The target is an RRM domain-containing protein from Chaetomiaceae.

Target sequence: MADPYARARRDYPTPDEIARRVAAGVSPNYRGDYTLQRNRPANIPPEHNCSVWITNLPPGVNHNQLLGAIRETGRVWACVITPPSGRYTSAAAKVTFFTPAAAQTMLARCNEPGQPGLVVGNHRAAVRPDRNPVAEARDPEDHTRVLSIRGPKDLVNEAYLANYFSRAFVYEIDEIIWLVEGEAINVLEWRFGSYRCQAQWAWRNIQEDAYLQQRGVVITFQRDPCDISR

Starting minibinder sequence: SLLDGLEELSLEELAERLGQARTEEQKRVIGRAFLKRYSAAAQKYPDETEVSIWNPETGEFVEVDSDDLHALFKAPEPIGVPVEVRFPGR

Co-folded model of the target and the binder:
């Protein structure tokens, strides 16, 4: 495999690089990667924004309820729920799709006349573009927040995997579906609340775990039920 | 000690601790705590949680993305350079 430090050690700001940073509207001393669209101020026009802000959600809403209401829209890159606080009686959420087309589909469903909108529990949610825009993800098209995990039943079960993941990252659960509960082999469909640093890192951790690989654990990305069919 | 109370530290404080790590164990333990805290911060601040790693050849910090960051802390030779965290959207 390539040296994991190679990019970090070789990415040096030259005088030409400094000039390009100033031309892009960032400080010459800005150390962020200005070529990532997500890091550049004012570089994400509204039509390229992948994030929506959702309000008037049930005060106890969870990822399963919210994401269960999103269908025929697109893969969800991240879903962050904000519970009610202070005098606010409803929850809110930032939902970031992998693509701006998915975000536009959600906005159209919720804001155009005659469309079904987003109903969660008995609440008709309000959906608008998030004021803090997020550019299209660079992640592969087949990556989602949903994983199939197959392997020995002493490893592929909720207790072991929950502990395994919680040592490595913070996560939320949409749903865990037992596809096969066998005498030796289990298959779980693990639907994370988000792809970013959740399903993404679950996949990486298991793929890179020599013990789990030797024991025959297989993990693959599956379709996000929020996505467009076909 | 350098390894005490890691779970109570902010992402910035863990980055500082990581810059102080000298042994392979210190780098691995602090690096794992850093990654776990980063995963929470990246979700909470969805626009950006920027992490930069010191390039000793140039004397500059270089930004790394989440996959590069994950790979660096999982490598056989744990990261032993200063790390900087920024929240440019907040």
């Amino acid at each position: 495999m390539a040296d994991p430090y190679a990019r970090a050690r070789r990415d040096y700001p030259t005088p030409d690089e400094i000039a390009r940073r100033v031309a892009a509207g960032v400080s010459p001393n800005y150390r962020g990667d200005y070529t990532l669209q997500r890091n550049r101020p004012a570089n994400i026009p509204p039509e390229h924004n992948c994030s929506v802000w959702i309000t008037n959600l049930p005060p106890g809403v969870n990822h399963n309820q919210l994401l269960g209401a999103i269908r025929e829209t697109g893969r969800v890159w991240a879903c962050v729920i904000t519970p009610p606080s202070g005098r606010y009686t409803s929850a809110a959420a930032k939902v970031t799709f992998f693509t701006p087309a998915a975000a536009q589909t959600m906005l159209a469903r919720c804001n155009e006349p005659g469309q079904p909108g987003l109903v969660v529990g008995n609440h008709r949610a309000a959906v608008r573009p998030d004021r803090n825009p997020v550019a299209e993800a660079r992640d592969p098209e087949d990556h989602t927040r949903v994983l199939s995990i197959r392997g020995p039943k002493d490893l592929v079960n909720e207790a072991y995997l929950a502990n395994y993941f919680s040592r490595a990252f913070v996560y939320e659960i949409d749903e865990i579906i037992w596809l096969v509960e066998g005498e030796a082999i289990n298959v779980l469909e693990w639907r994370f609340g988000s792809y970013r640093c959740q399903a993404q890192w679950a996949w990486r951790n298991i793929q890179e775990d020599a013990y789990l690989q030797q024991r025959g654990v297989v993990i693959t990305f599956q379709r996000d039920p929020c996505d467009i069919s076909r | 000690s350098l390894l005490d109370g890691l779970e109570e530290l902010s992402l910035e404080e863990l980055a500082e601790r990581l810059g102080q790590a000298r042994t392979e164990e210190q780098k691995r333990v602090i690096g794992r705590a850093f990654l776990k805290r980063y995963s929470a911060a990246a979700q909470k601040y969805p626009d950006e949680t920027e992490v930069s790693i010191w390039n000793p050849e140039t004397g500059e910090f270089v930004e790394v993305d989440s996959d590069d960051l994950h790979a660096l802390f999982k490598a056989p030779e744990p990261i032993g350079v200063p790390v900087e965290v920024r929240f440019p959207g907040r």

None of these binders has been made or assayed, and all structures and effects on binding are computed predictions.

## Trial 1

Mutating binder lysine 36 to glutamate, in the second helix, is predicted to be deleterious. Lys36 hydrogen-bonds to the backbone of target Ser166 and rests against Phe169 and Val170; with glutamate, the binder cannot be placed reliably. A carboxylate cannot donate that hydrogen bond, which may explain the loss. The starting design remains the running best.

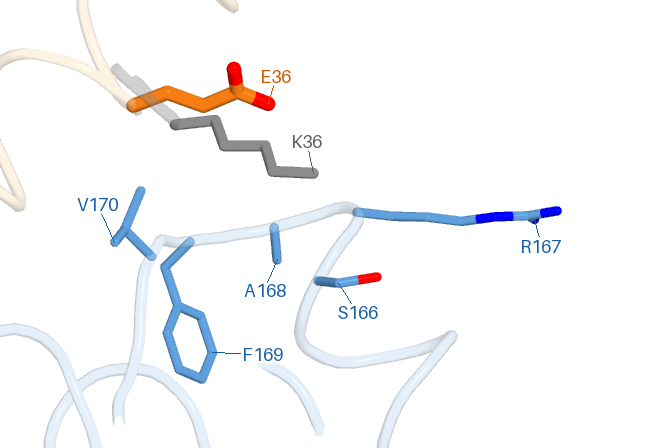
Binder lysine 36 (gray) to glutamate (orange), with target Ser166, Phe169 and Val170 (blue). In every panel, a dashed line is a polar contact in that particular model; the description keeps to bonds found in a majority of the models.

## Trial 2

Together, binder serine 39 to phenylalanine, serine 66 to asparagine and arginine 90 to asparagine are predicted to be deleterious. Ser39 lies against target Phe169 and Trp201 and hydrogen-bonds to the Val170 backbone, Ser66 bonds to target Gln200, and Arg90 has no stable contact. The mutant's position is uncertain. Phenylalanine may crowd a site suited to a small hydroxyl, although its effect is not isolated.

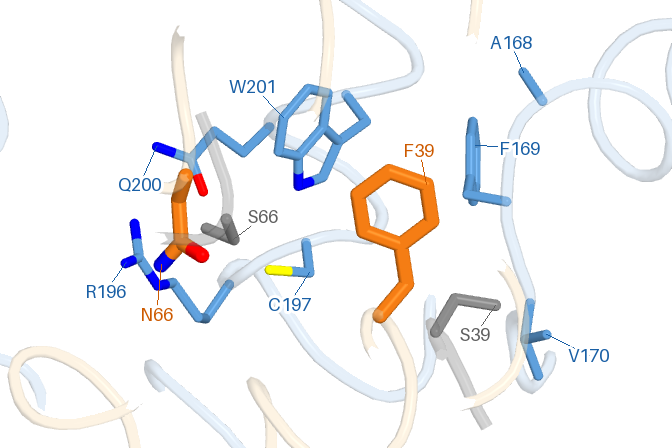
Serine 39 to phenylalanine and serine 66 to asparagine, with target Phe169, Val170, Gln200 and Trp201.

## Trial 3

Binder arginine 86 to valine, in the third strand, is predicted to be strongly beneficial. Arginine leans on target Tyr30, whereas valine makes no lasting contact. The binder shifts, bringing its Gln43 against target Val170 and Glu172 and its Pro46 against target Val80, while its Asp65 loses a salt bridge to target Arg138. The gain may come from this repositioning, but the contacts do not clearly explain its size. This design becomes the running best.

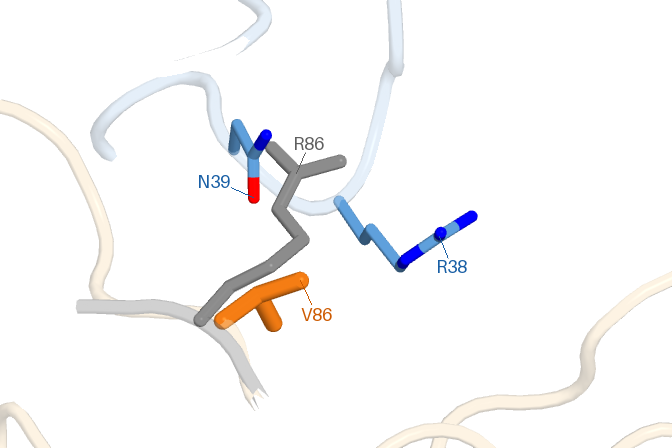
Arginine 86 to valine, with target Arg38 and Asn39 and the earlier binder superimposed on the new pose.

## Trial 4

Combining binder leucine 35 to lysine, lysine 36 to tryptophan and arginine 90 to asparagine is predicted to be strongly deleterious. In the running best, Leu35 touches target Trp201, Lys36 meets target Ala168 and the Ser166 backbone, and Arg90 is unengaged. No dependable arrangement emerges for the mutant. Added charge and bulk plausibly disrupt the second helix's fit, and the mutations are dropped.

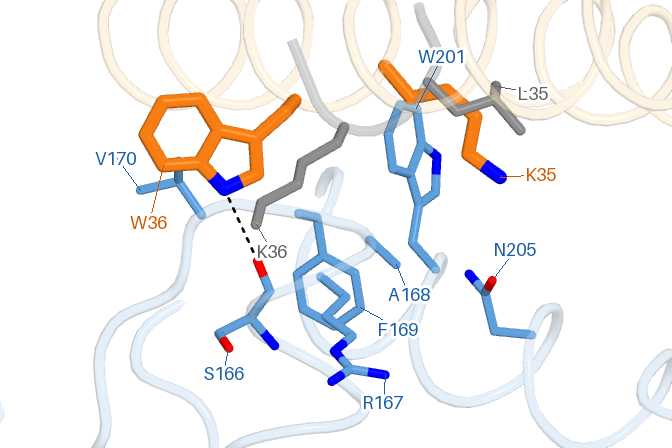
Leucine 35 to lysine and lysine 36 to tryptophan, with target Ser166, Ala168 and Trp201.

## Trial 5

The set of binder isoleucine 30 to valine, glutamine 43 to asparagine and aspartate 67 to tyrosine is predicted to be highly beneficial. Position 30 stays off the interface. Asn43 hydrogen-bonds to target Gln198, replacing glutamine's contacts with Val170 and Glu172. In the third helix, Tyr67 gives up a salt bridge to target Arg204 and a bond to Gln200, but lies against Asp139 and Arg204, possibly relieving repulsion from Asp139. Binder Pro46 also reaches target Trp53 and Lys94. Credit cannot be divided, and all three mutations enter the running best.

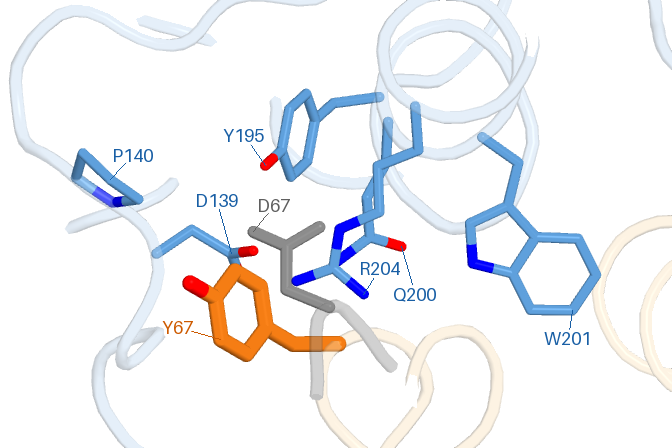
Aspartate 67 to tyrosine, with target Asp139, Gln200 and Arg204.

## Trial 6

Binder arginine 37 to alanine, threonine 49 to isoleucine and tyrosine 67 to aspartate are jointly predicted to be beneficial. Positions 37 and 49 make no steady contact before or after. Asp67 trades the ring's contacts for a renewed salt bridge to target Arg204, and the backbone of binder Gly89 bonds to target Asn132. Tyrosine therefore seems unnecessary for the previous gain. This design is the new running best.

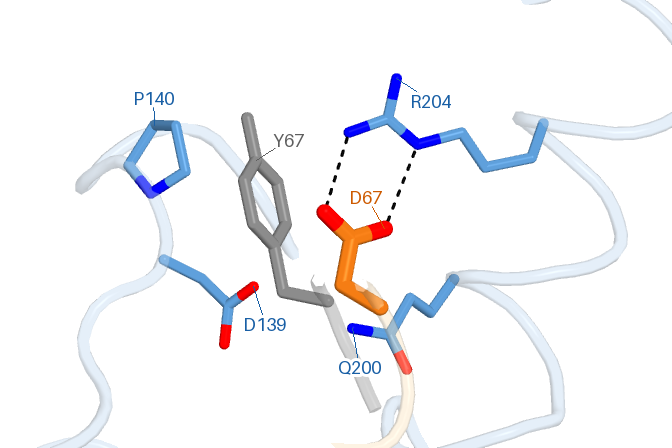
Tyrosine 67 to aspartate, with target Asp139, Gln200 and Arg204.

## Trial 7

Changing binder glutamate 48 to tyrosine, aspartate 67 to glutamine and valine 86 to isoleucine is predicted to be markedly deleterious. Tyr48, in a loop, keeps contact with target Trp77 but loses the salt bridge to Arg196, and Gln67 only grazes its former partner, target Arg204. Val86 touches target Tyr30 in the running best; isoleucine does not. Removing the acids that pair with target arginines is a plausible cause, and the set is discarded.

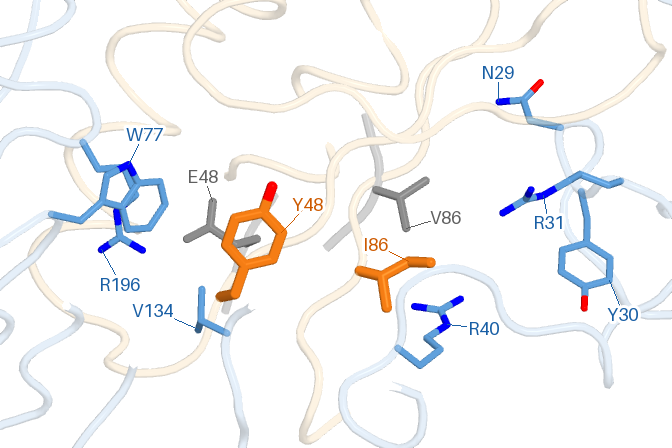
Glutamate 48 to tyrosine and valine 86 to isoleucine, with target Tyr30, Trp77 and Arg196.

## Trial 8

With binder leucine 35 to aspartate, serine 52 to alanine and proline 56 to lysine, the effect is predicted to be strongly deleterious. Only position 35 contacts the target. Aspartate still meets target Trp201, but a carboxylate is probably a poorer partner for that ring than leucine. The binder moves, and its Glu48 leaves target Trp77. The other mutations could also contribute, and none is kept.

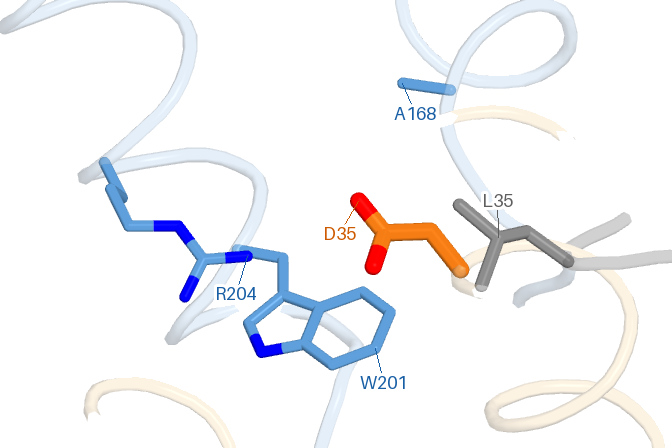
Leucine 35 to aspartate, with target Ala168, Trp201 and Arg204.

## Trial 9

On its own, binder leucine 35 to tryptophan is predicted to be strongly deleterious. Tryptophan retains contact with target Trp201 and adds a hydrogen bond to the Ala168 backbone. However, binder Tyr38 separates from target Cys197 and Trp201, and binder Lys36 from target Val170. The larger ring appears to displace the helix, so leucine stays.

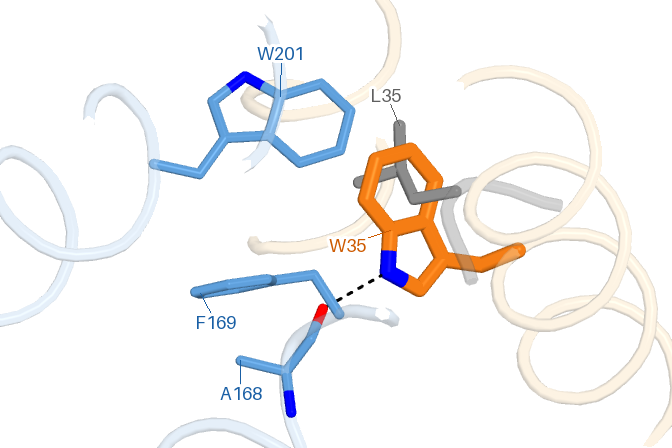
Leucine 35 to tryptophan, with target Ala168, Phe169 and Trp201.

## Trial 10

Binder lysine 44 to valine, serine 66 to glutamine and glycine 80 to isoleucine are together predicted to be highly deleterious. Position 44 still only brushes target Val80, while Ile80 newly touches target Pro4. Gln66 preserves hydrogen bonds to target Gln200 and Trp201 but leans on Arg196 instead of Trp201. Binder Glu48 loses its salt bridge to that arginine, perhaps because glutamine intrudes. The running best is unchanged.

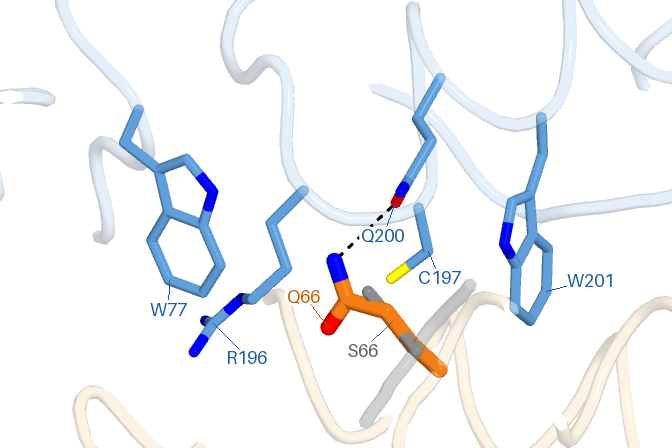
Serine 66 to glutamine, with target Arg196, Gln200 and Trp201.

## Trial 11

The combination of binder lysine 44 to glutamate, serine 66 to glutamate and aspartate 68 to asparagine is predicted to be deleterious. Positions 44 and 68 are marginal contacts at most. Glu66 forms a salt bridge with target Arg196 but abandons Gln200 and Trp201, and binder Asn43 loses its bond to the target Val170 backbone. The new charge pair apparently does not compensate, and the mutations are set aside.

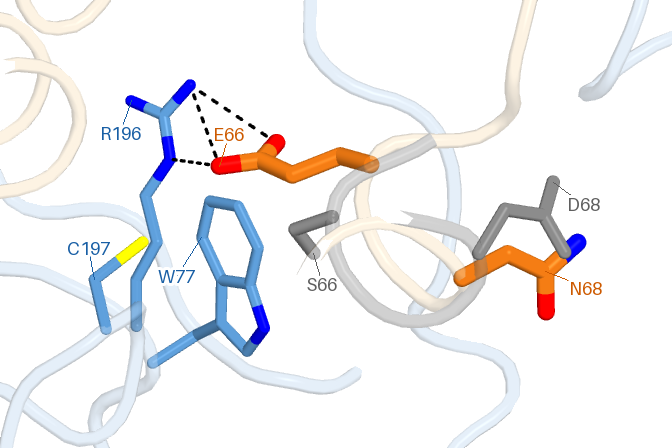
Serine 66 to glutamate and aspartate 68 to asparagine, with target Trp77, Arg196 and Cys197 and the earlier binder superimposed.

## Trial 12

Introducing binder proline 56 to isoleucine, aspartate 67 to tyrosine and proline 82 to glutamate is predicted to be strongly deleterious. Position 56 remains clear of the target. Tyr67 exchanges the salt bridge to target Arg204 for contact with Asp139 and Gln200, while Glu82 leaves target Tyr5 to pair with Arg10 and Arg31. Binder Ser66 and His70 lose bonds to target Gln200 and Asn205, respectively. Since tyrosine was tolerated earlier, the proline replacements may matter. None is retained.

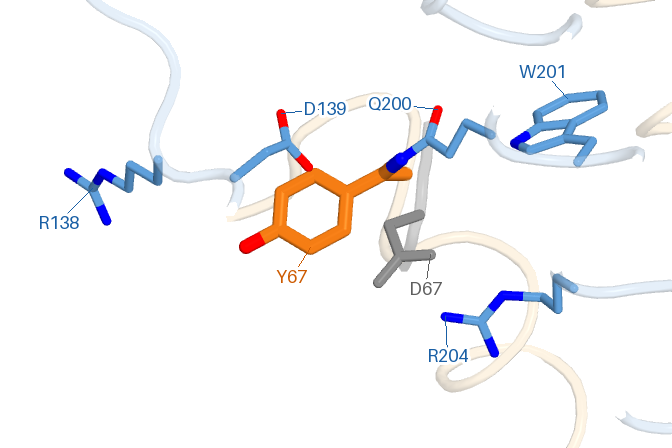
Aspartate 67 to tyrosine, with target Asp139, Gln200 and Arg204.

## Trial 13

Taken together, binder lysine 44 to alanine, glutamate 48 to arginine and aspartate 68 to asparagine are predicted to be deleterious. The flanking mutations alter only glancing contacts, but Arg48 loses glutamate's hold on target Trp77 and Arg196. Replacing attraction to Arg196 with a like charge is the likeliest explanation. The running best stands.

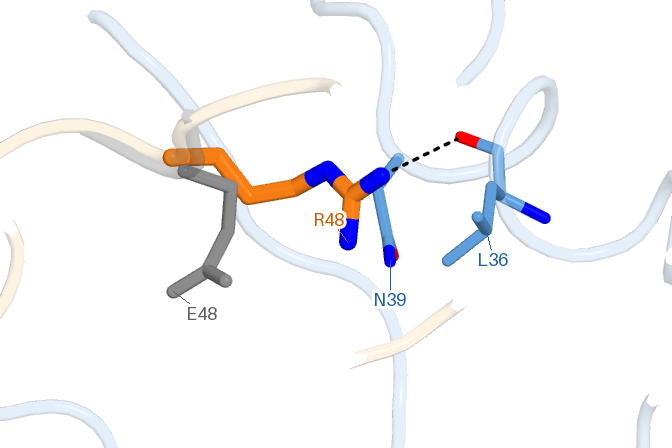
Glutamate 48 to arginine, with target Leu36 and Asn39 and the earlier binder superimposed.

## Trial 14

Mutating binder glutamine 20 to lysine, leucine 35 to glutamate and aspartate 67 to proline is predicted to be deleterious. Position 20 makes no contact. Glu35 stays against target Trp201 and takes over the salt bridge to Arg204, while Pro67 disengages and binder Glu48 slips off target Trp77. Charge beside Trp201 or proline in the third helix could be responsible. The set is not kept.

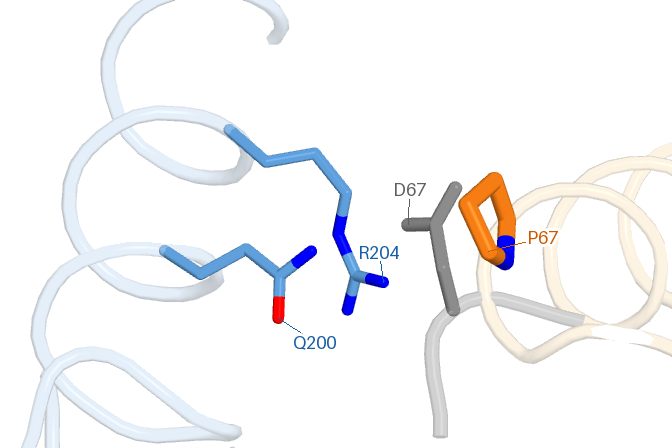
Aspartate 67 to proline, with target Gln200 and Arg204.

## Trial 15

Binder arginine 22 to methionine, alanine 40 to leucine and alanine 42 to leucine are collectively predicted to be deleterious. Position 22 stays away from the target. Leu40 touches target Val170 as alanine does, and Leu42 keeps its backbone bond to target Arg196 while pressing against Arg196 and Cys197. The added bulk may drive the shift that separates binder Gly89 from target Asn132 and binder Arg90 from target Trp53. These mutations are dropped.

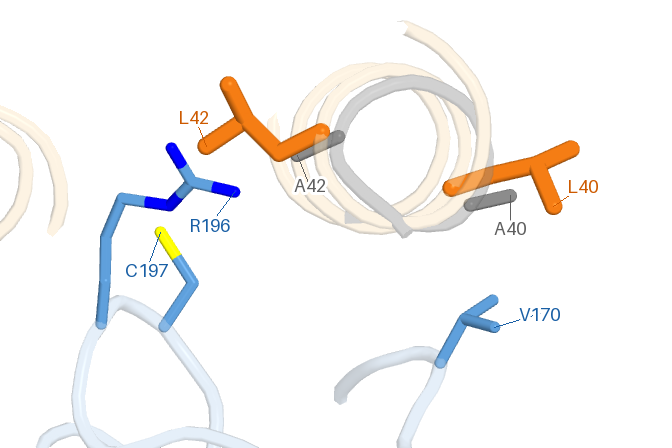
Alanine 40 to leucine and alanine 42 to leucine, with target Val170, Arg196 and Cys197.

## The overall best design

The design from trial 6 is best overall, with a confidently modelled interface and predicted binding far better than the start's. It carries Val30, Ala37, Asn43, Ile49 and Val86, with Asp67 restored.

Final sequence: SLLDGLEELSLEELAERLGQARTEEQKRVVGRAFLKAYSAAANKYPDEIEVSIWNPETGEFVEVDSDDLHALFKAPEPIGVPVEVVFPGR

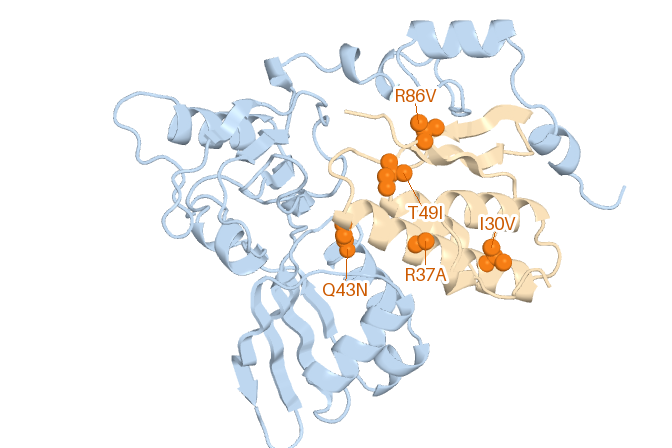
The final complex, with the target pale blue, the binder pale orange and side chains differing from the start as orange spheres.

The predictions favor a close fit of the binder's second helix against target Ser166 to Val170, Cys197 and Trp201. This uses a medium hydrophobic side chain at binder position 35, lysine at 36, an aromatic ring at 38 and small residues at 39, 40 and 42, with Asn43 bonding to target Gln198 and the Val170 backbone. Binder Ser66 and His70 supply hydrogen bonds around target Gln200, Trp201 and Asn205.

Acids at binder positions 47, 48, 65 and 67 complement target Lys94, Arg196, Arg138 and Arg204, respectively, although position 67 can accept tyrosine. Valine is favored over arginine at binder position 86, near target Tyr30.

The predictions disfavor tryptophan at binder position 35 and glutamate at 36. Less certainly, because these mutations come in groups, they disfavor charge at 35, larger residues at 39, 40, 42 and 66, and loss of the acid at 48. A new salt bridge or hydrogen bond appears to be a poor trade when it displaces the existing fit.